# Mutating a minibinder against cytochrome c oxidase subunit 5A

The target is mitochondrial cytochrome c oxidase subunit 5A from Caenorhabditis elegans.

Target sequence: GHGDDIMEKWPADKFDNHFINYLNRPEIDGWEVRKALSELHDYDVIPDPKVVEAALRACRRVNDFALAVRFLEAIKIKCGAQKNRDTVYAYIVKQVEPVLKELGIDTPEQLGYGEPEFFVPEPEYWWEKKWYKDYGYDKHPNIQI

Starting binder sequence: MTLFALFAKANRLGQGPMDDAEKREYLEALEEAAEQLQRDPEFTEFQVVQLQGYLIVLDDQPLPPESKRRIARLFEIAEELARRVAARQAAEQ

In silico complex, binder last:
Amino acid sequence: GHGDDIMEKWPADKFDNHFINYLNRPEIDGWEVRKALSELHDYDVIPDPKVVEAALRACRRVNDFALAVRFLEAIKIKCGAQKNRDTVYAYIVKQVEPVLKELGIDTPEQLGYGEPEFFVPEPEYWWEKKWYKDYGYDKHPNIQI
Amino acid sequence: MTLFALFAKANRLGQGPMDDAEKREYLEALEEAAEQLQRDPEFTEFQVVQLQGYLIVLDDQPLPPESKRRIARLFEIAEELARRVAARQAAEQ
Repeated sequence: GHGDDIMEKWPADKFDNHFINYLNRPEIDGWEVRKALSELHDYDVIPDPKVVEAALRACRRVNDFALAVRFLEAIKIKCGAQKNRDTVYAYIVKQVEPVLKELGIDTPEQLGYGEPEFFVPEPEYWWEKKWYKDYGYDKHPNIQI
Repeated sequence: MTLFALFAKANRLGQGPMDDAEKREYLEALEEAAEQLQRDPEFTEFQVVQLQGYLIVLDDQPLPPESKRRIARLFEIAEELARRVAARQAAEQ
């Protein structure tokens, strides 16, 4: 791999700070937020709540609440097994709940779709983009986010 | 191997059914992760939560008695780490 090997070389805090610093830029735009979240999703890790907070604040900054909800859904799906969702995902949600309230971002459960959706309706999200097709994600109709 | 990589491995292996070799690899990764957390004075609560979550997933599998004993030992370590981080947080406030 190329930059994908940073998981083998970087301590967790360096990885976290990389994304936090990028997401916290005040000039960040919606394209950059979506790109950063797509890159974060490509790694085989569950993001630390501080990274999730930075992502949520970036989504708010660019007024993309749907992206925030879908990012949380993607984290839940990435946790996989229900027992891991009950542990790790539940912890993440608990840690960022005050941030969600502060920013006025409704959770998937509050919006009445607590069950995962297999498709994001917006074609501008990361799995609809050029790199999404270049990596063959469009050939996996049940890609979990 | 970094803690980050060890947790990523556990996450990958736990996404579906595991054969005996994958279960051993998973358990070995968690043992190394626990050892690293014990040595790291700056470990985080989230790292302990991840260790616990991955242990629960593995413990739910059919495993030989010796593997179950190793997992029980890892749960004890995770609980000690959880108490240490809770105490650290209380002292900071």

However plausible they look, all structures and binding effects here are computed, not measured.

## 1. Phe4Ala and Gln15Gly

With Phe4Ala and Gln15Gly installed, the binder is predicted to be equivalent to the starting design, which remains the reference. In binder helix 1, Phe4 rests against target Met7, Ala12, Phe15 and Val45, whereas alanine only grazes Met7 and Val45. Glycine gives up Gln15's hydrogen bond to the backbone of target Lys78. Binder Thr2 gains contact with target Glu8, Lys9 and Trp10, which may offset these losses.

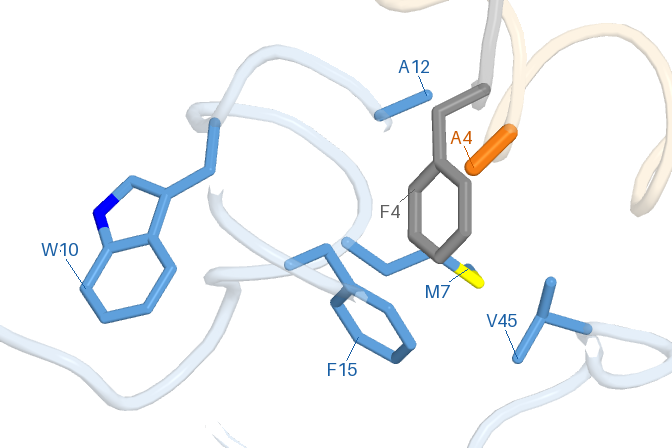
Phe4Ala, with the old side chain in gray, the new one in orange, and target Met7, Trp10, Ala12, Phe15 and Val45 in blue. The close-ups each come from a single predicted structure, whose polar contacts are dashed; the description keeps to bonds found in a majority of the models.

## 2. Ala72Asp

Ala72Asp is likely a wash for predicted binding, and the reference stands. Neither residue at this site in binder helix 4 keeps contact with the target, so the added negative charge presumably lies too far from the interface to matter.

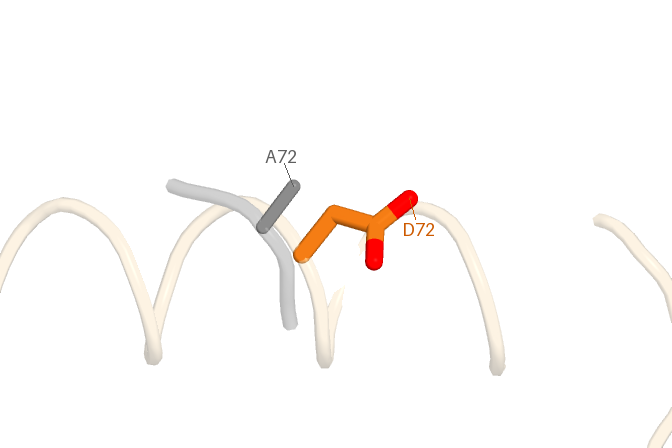
Ala72Asp, with no target residue near enough to be drawn.

## 3. Asn11Phe

The computed binding outlook for Asn11Phe is slightly positive. In binder helix 1, Asn11 touches only target Ile46, while the phenyl ring also reaches Asp44, Lys78 and Tyr135. Covering more surface seems to narrowly outweigh the loss of hydrogen bonds from binder Thr2 and Gln15 to the target backbone. This variant becomes the reference.

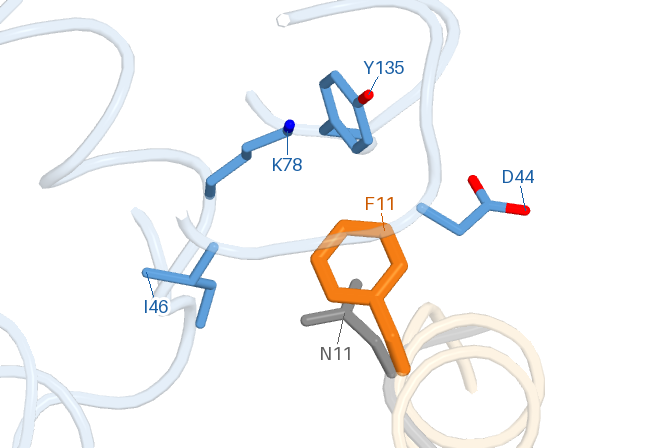
Asn11Phe among target Asp44, Ile46, Lys78 and Tyr135, with the old binder laid onto the new pose.

## 4. Phe11Gln, Phe46Tyr and Ile56Glu

Upon Phe11Gln, Phe46Tyr and Ile56Glu, the complex is predicted to form slightly more readily. Binder Gln11 stays against target Asp44 and Ile46, leaves Tyr135 and hydrogen-bonds to the Lys78 backbone. In binder helix 3, Tyr46 keeps its ring among target Pro47, Asp48, Pro49, Val88, Tyr91 and Ile92 and adds hydrogen bonds to the backbone of target Ile46 and Pro47. Binder Glu56 lies against target Lys83 as isoleucine does, without a salt bridge.

Pairing with backbone polar groups while keeping most of the packing may explain the gain, though no mutation is isolated. All three enter the reference.

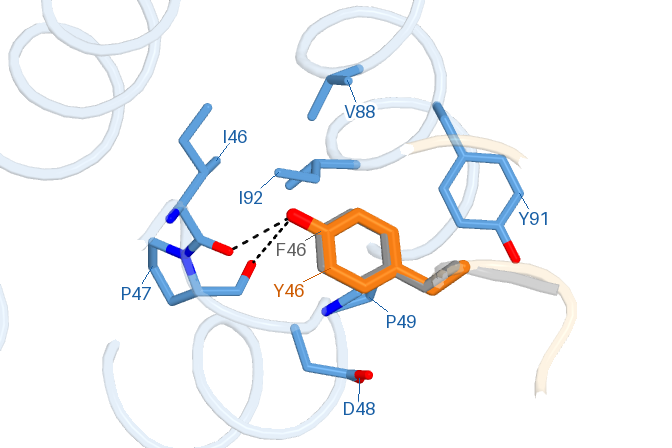
Phe46Tyr surrounded by target Ile46, Pro47, Asp48, Pro49, Val88, Tyr91 and Ile92.

## 5. Phe4Gln, Ala8Ser and Pro17Glu

Following Phe4Gln, Ala8Ser and Pro17Glu, the modelled complex shows severely impaired binding. Binder Gln4 retains only Val45 of the target's nonpolar patch. Binder Ser8 meets target Asp44 as alanine does, and loop position 17 has no lasting contact before or after. Binder Gln11 loses its hold on target Asp44, Ile46 and Lys78, while binder Phe7 arrives at target residues 44 to 46. This suggests that helix 1 shifts, but the responsible mutation is unclear. The reference is kept.

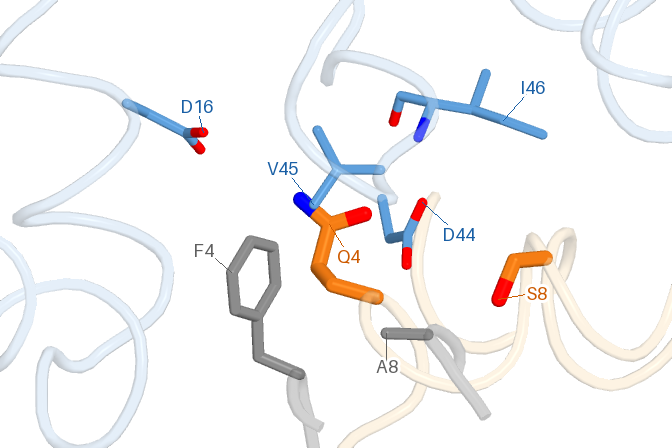
Phe4Gln and Ala8Ser near target Asp16, Asp44, Val45 and Ile46, with the old binder laid onto the new pose.

## 6. Ala8His and Gln11Tyr

After Ala8His and Gln11Tyr, predicted binding of the target deteriorates. Binder His8 reaches target Met7 as well as Asp44. Binder Tyr11 touches and hydrogen-bonds to target Tyr135 but lacks glutamine's bond to the Lys78 backbone. The contacts mostly grow, so they do not readily explain the decline. Since position 11 accepts a ring in variant 3, histidine's bulk is a possible cause. Neither mutation is retained.

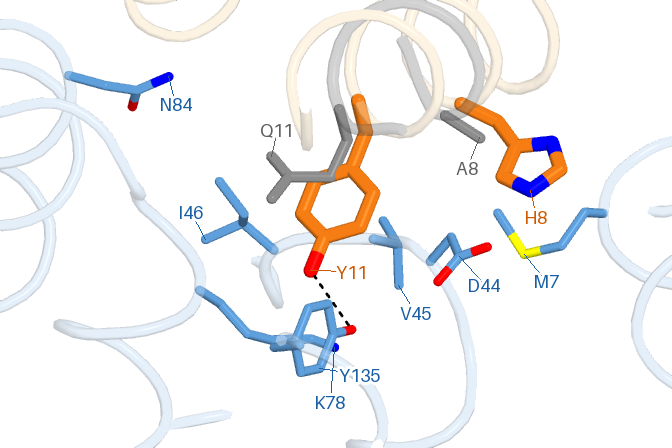
Gln11Tyr and Ala8His with target residues including Met7, Asp44, Ile46, Lys78 and Tyr135.

## 7. Phe4Pro, Gln11Arg and Tyr46Phe

With Phe4Pro, Gln11Arg and Tyr46Phe installed, the binder is expected to match the reference, which stays. Binder Pro4 keeps target Met7 and Val45 but loses Ala12 and Phe15, and binder Phe46 lacks the hydroxyl that bonds to the target backbone. Binder Arg11 trades the bond to target Lys78 for a salt bridge with Asp44 and hydrogen bonds to the Asp44 backbone and Tyr135. A positive charge suits that acidic neighbour and may balance the losses.

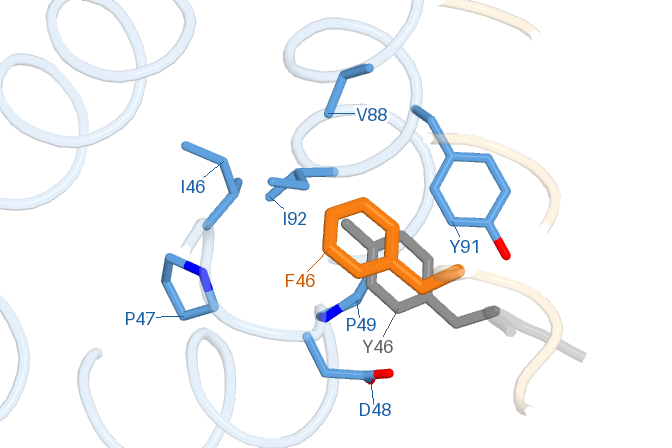
Tyr46Phe beside target Ile46, Pro47, Asp48, Pro49, Val88, Tyr91 and Ile92.

## 8. Val57Leu

Val57Leu is likely a setback for predicted binding and is dropped. At this site in binder helix 3, both side chains touch target Asn84. The differences appear in helix 1, where binder Phe4 leaves target Ala12, Phe15 and Val45 for Asp44, and binder Phe7 meets target Asp44 and Ile46. Leucine's longer, branched side chain may tilt the binder and disturb distant contacts.

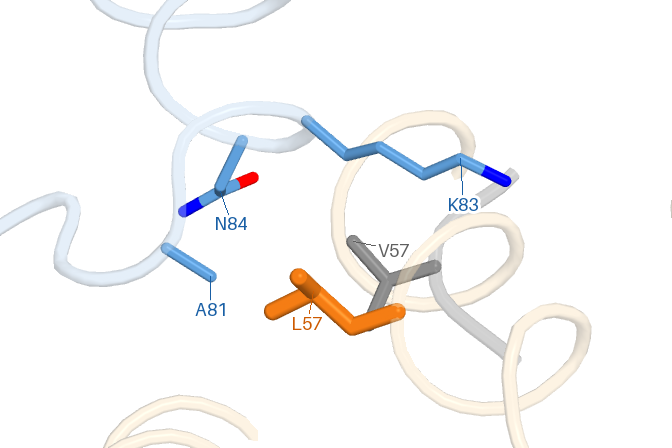
Val57Leu next to target Ala81, Lys83 and Asn84.

## 9. Phe4Asn and Ile71Val

For Phe4Asn with Ile71Val, the computed binding outlook is positive. Binder Asn4 keeps target Ala12 and Val45 and releases Met7 and Phe15. Nearby, binder Thr2 regains its hydrogen bond to the backbone of target Met7 and settles against Glu8 and Lys9. Position 71, in binder helix 4, makes no sustained target contact with either side chain.

Removing the ring may let the binder's N-terminus sit more comfortably, although an indirect effect of Val71 cannot be excluded. Both mutations join the reference.

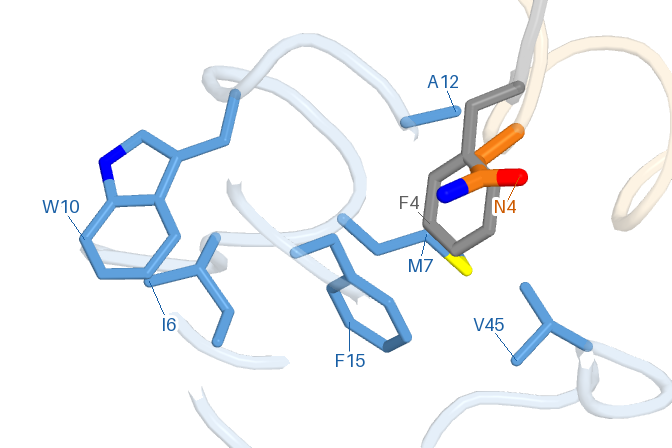
Phe4Asn facing target Ile6, Met7, Trp10, Ala12, Phe15 and Val45.

## 10. Asn4Ile and Tyr46Phe

Upon Asn4Ile and Tyr46Phe, the complex is expected to form about as readily as before. Binder Ile4 keeps target Ala12 and exchanges Val45 for Met7 and Phe15. Binder Phe46 preserves the ring's packing without the backbone hydrogen bonds, and the salt bridge from binder Arg12 to target Asp44 disappears. Nonpolar contact at position 4 may compensate, or each effect may simply be small. The reference is unchanged.

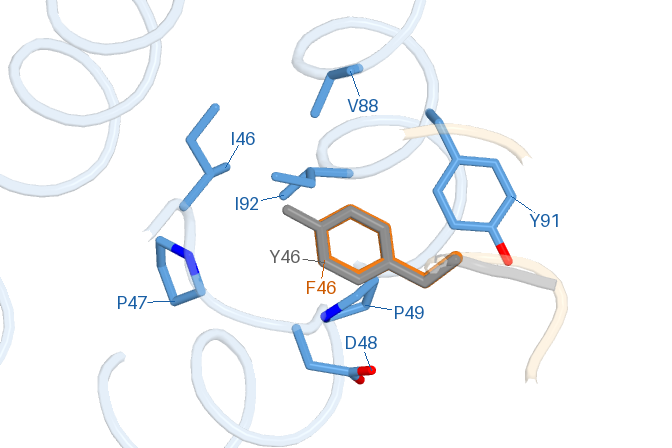
Tyr46Phe between target residues Ile46 to Pro49 and Val88, Tyr91 and Ile92.

## 11. Asn4Gln

Following Asn4Gln, the complex shows essentially unchanged predicted binding, so the reference keeps Asn4. The longer amide adds target Met7 and Phe15 to its neighbours and hydrogen-bonds to the Met7 backbone. Binder Thr2 switches its own bond from that backbone to target Glu8's and loses its packing, so contacts seem merely redistributed. Glutamine is tolerated here, which suggests that the decline in variant 5 involves its companion mutations or its different background.

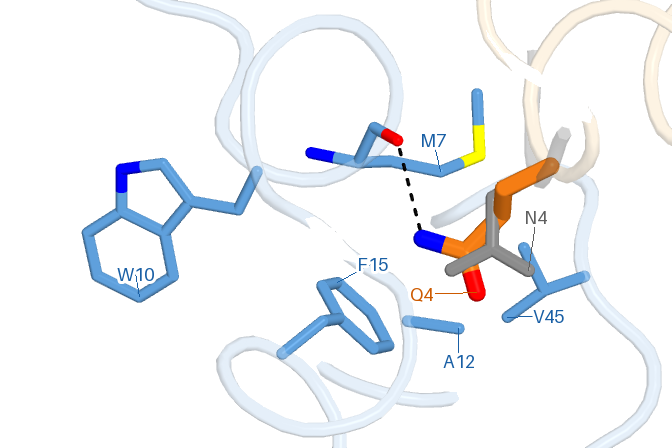
Asn4Gln alongside target Met7, Trp10, Ala12, Phe15 and Val45.

## 12. Asn4Phe and Tyr46Phe

Modelled binding of the target after Asn4Phe and Tyr46Phe deteriorates, and the reference holds. Binder Phe4 adds target Trp10 and Phe15 to its contacts, but binder Thr2 lets go of target Met7, Glu8 and Lys9. Binder Phe46 again lacks tyrosine's hydrogen bonds. This sequence differs from variant 10 only at position 4, which points to the ring there as the less suitable shape, perhaps because it displaces Thr2.

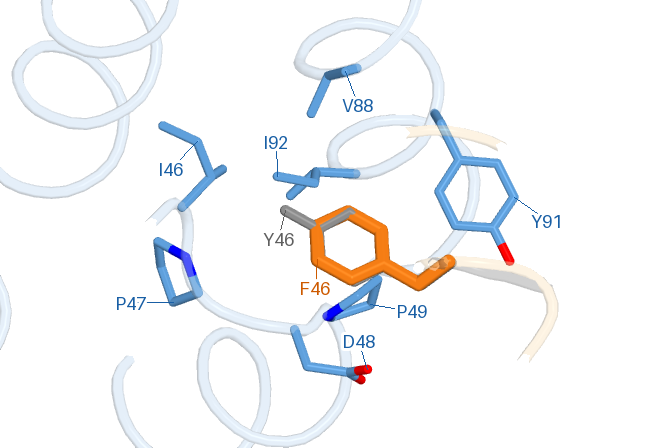
Tyr46Phe with target Ile46, Pro47, Asp48, Pro49, Val88, Tyr91 and Ile92 around it.

## 13. Thr2Ser and Gln15Glu

With Thr2Ser and Gln15Glu installed, the design is predicted to be an equivalent binder. In the binder's N-terminal loop, Ser2 keeps the hydrogen bond to the backbone of target Met7, adds another to that of Glu8 and loses touch with Lys9. Binder Glu15 gives up glutamine's contact with target Tyr135 and sits near the like-charged Asp44. The added bond and the repulsion may cancel. Neither mutation is carried forward.

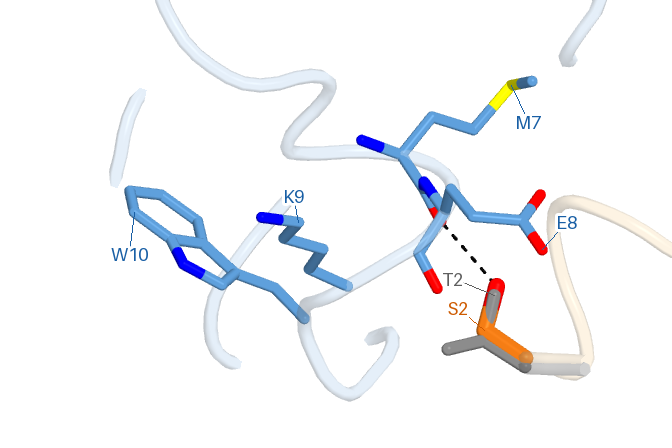
Thr2Ser beside target Met7, Glu8, Lys9 and Trp10.

## 14. Gln15Val, Gly53Thr and Val57Gln

The combination of Gln15Val, Gly53Thr and Val57Gln is likely a setback for computed binding. Binder Val15 loses contact with target Tyr135. In binder helix 3, Gly53 only brushes target Asn84, Thr87 and Val88, whereas threonine presses against them and hydrogen-bonds to Thr87. Binder Gln57 replaces valine's packing against target Ala81 and Asn84 with a hydrogen bond to Asn84.

Meanwhile, binder Arg12 loses its salt bridge to target Asp44, and binder Asn4 leaves target Val45. As in variant 8, added bulk on helix 3 may unsettle helix 1, though Val15 could also contribute. The reference stays.

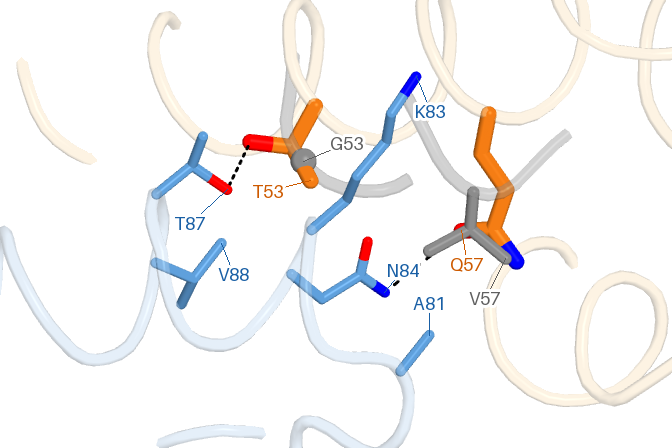
Gly53Thr and Val57Gln opposite target Ala81, Lys83, Asn84, Thr87 and Val88.

## 15. Thr44His and Val57Asn

The predicted binding outlook for Thr44His with Val57Asn is neutral. In a binder loop, Thr44 hardly reaches target Asp48, while histidine hydrogen-bonds to target Asp13. Binder Asn57 keeps target Asn84 but loses Ala81. Binder Glu56 and Asp60 leave target Lys83, with Glu56 bonding to target Thr87 instead. Gains and losses appear to even out, and the reference is retained.

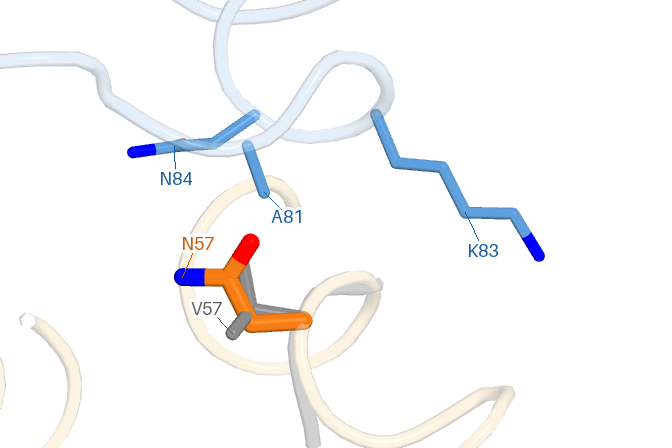
Val57Asn near target Ala81, Lys83 and Asn84.

## The final design

The best design is variant 9, which differs from the start by Phe4Asn, Asn11Gln, Phe46Tyr, Ile56Glu and Ile71Val. It is predicted to bind far better than the starting binder, and its interface is modelled with confidence.

Final binder sequence: MTLNALFAKAQRLGQGPMDDAEKREYLEALEEAAEQLQRDPEFTEYQVVQLQGYLEVLDDQPLPPESKRRVARLFEIAEELARRVAARQAAEQ

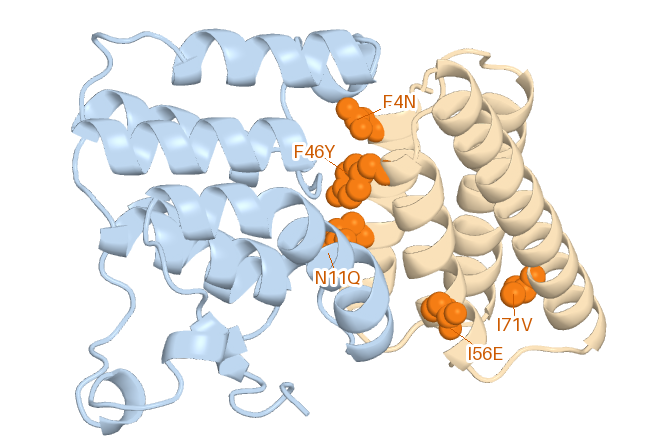
The whole final complex, with the target in pale blue, the binder in pale orange and side chains that differ from the start as orange spheres.

## What this target wants from a binder

On binder helix 3, the predictions favor an aromatic ring at position 46, seated between the target's Pro47–Pro49 loop and Val88, Tyr91 and Ile92. Tyrosine adds backbone hydrogen bonds, although some phenylalanine variants do as well. Binder Glu45 and Val49, never mutated, engage target Tyr91, while binder Glu56 and Asp60 meet target Lys83. Position 57 seems to need a compact residue such as valine.

On binder helix 1, the predictions favor a residue at position 11 that reaches farther than asparagine, such as glutamine bonding to the backbone of target Lys78. Next to it, binder Arg12 pairs with target Asp44. Position 4 accepts asparagine or glutamine despite its nonpolar surroundings, and a small hydroxyl side chain at position 2 suits the backbone around target Met7.

The predictions argue against leucine at binder position 57 and, less directly, phenylalanine at position 4. Enlarging binder Ala8 or Gly53 also looks risky, though that evidence comes only from combined mutations. An added local contact is worth little in these models if the binder loses its hold elsewhere.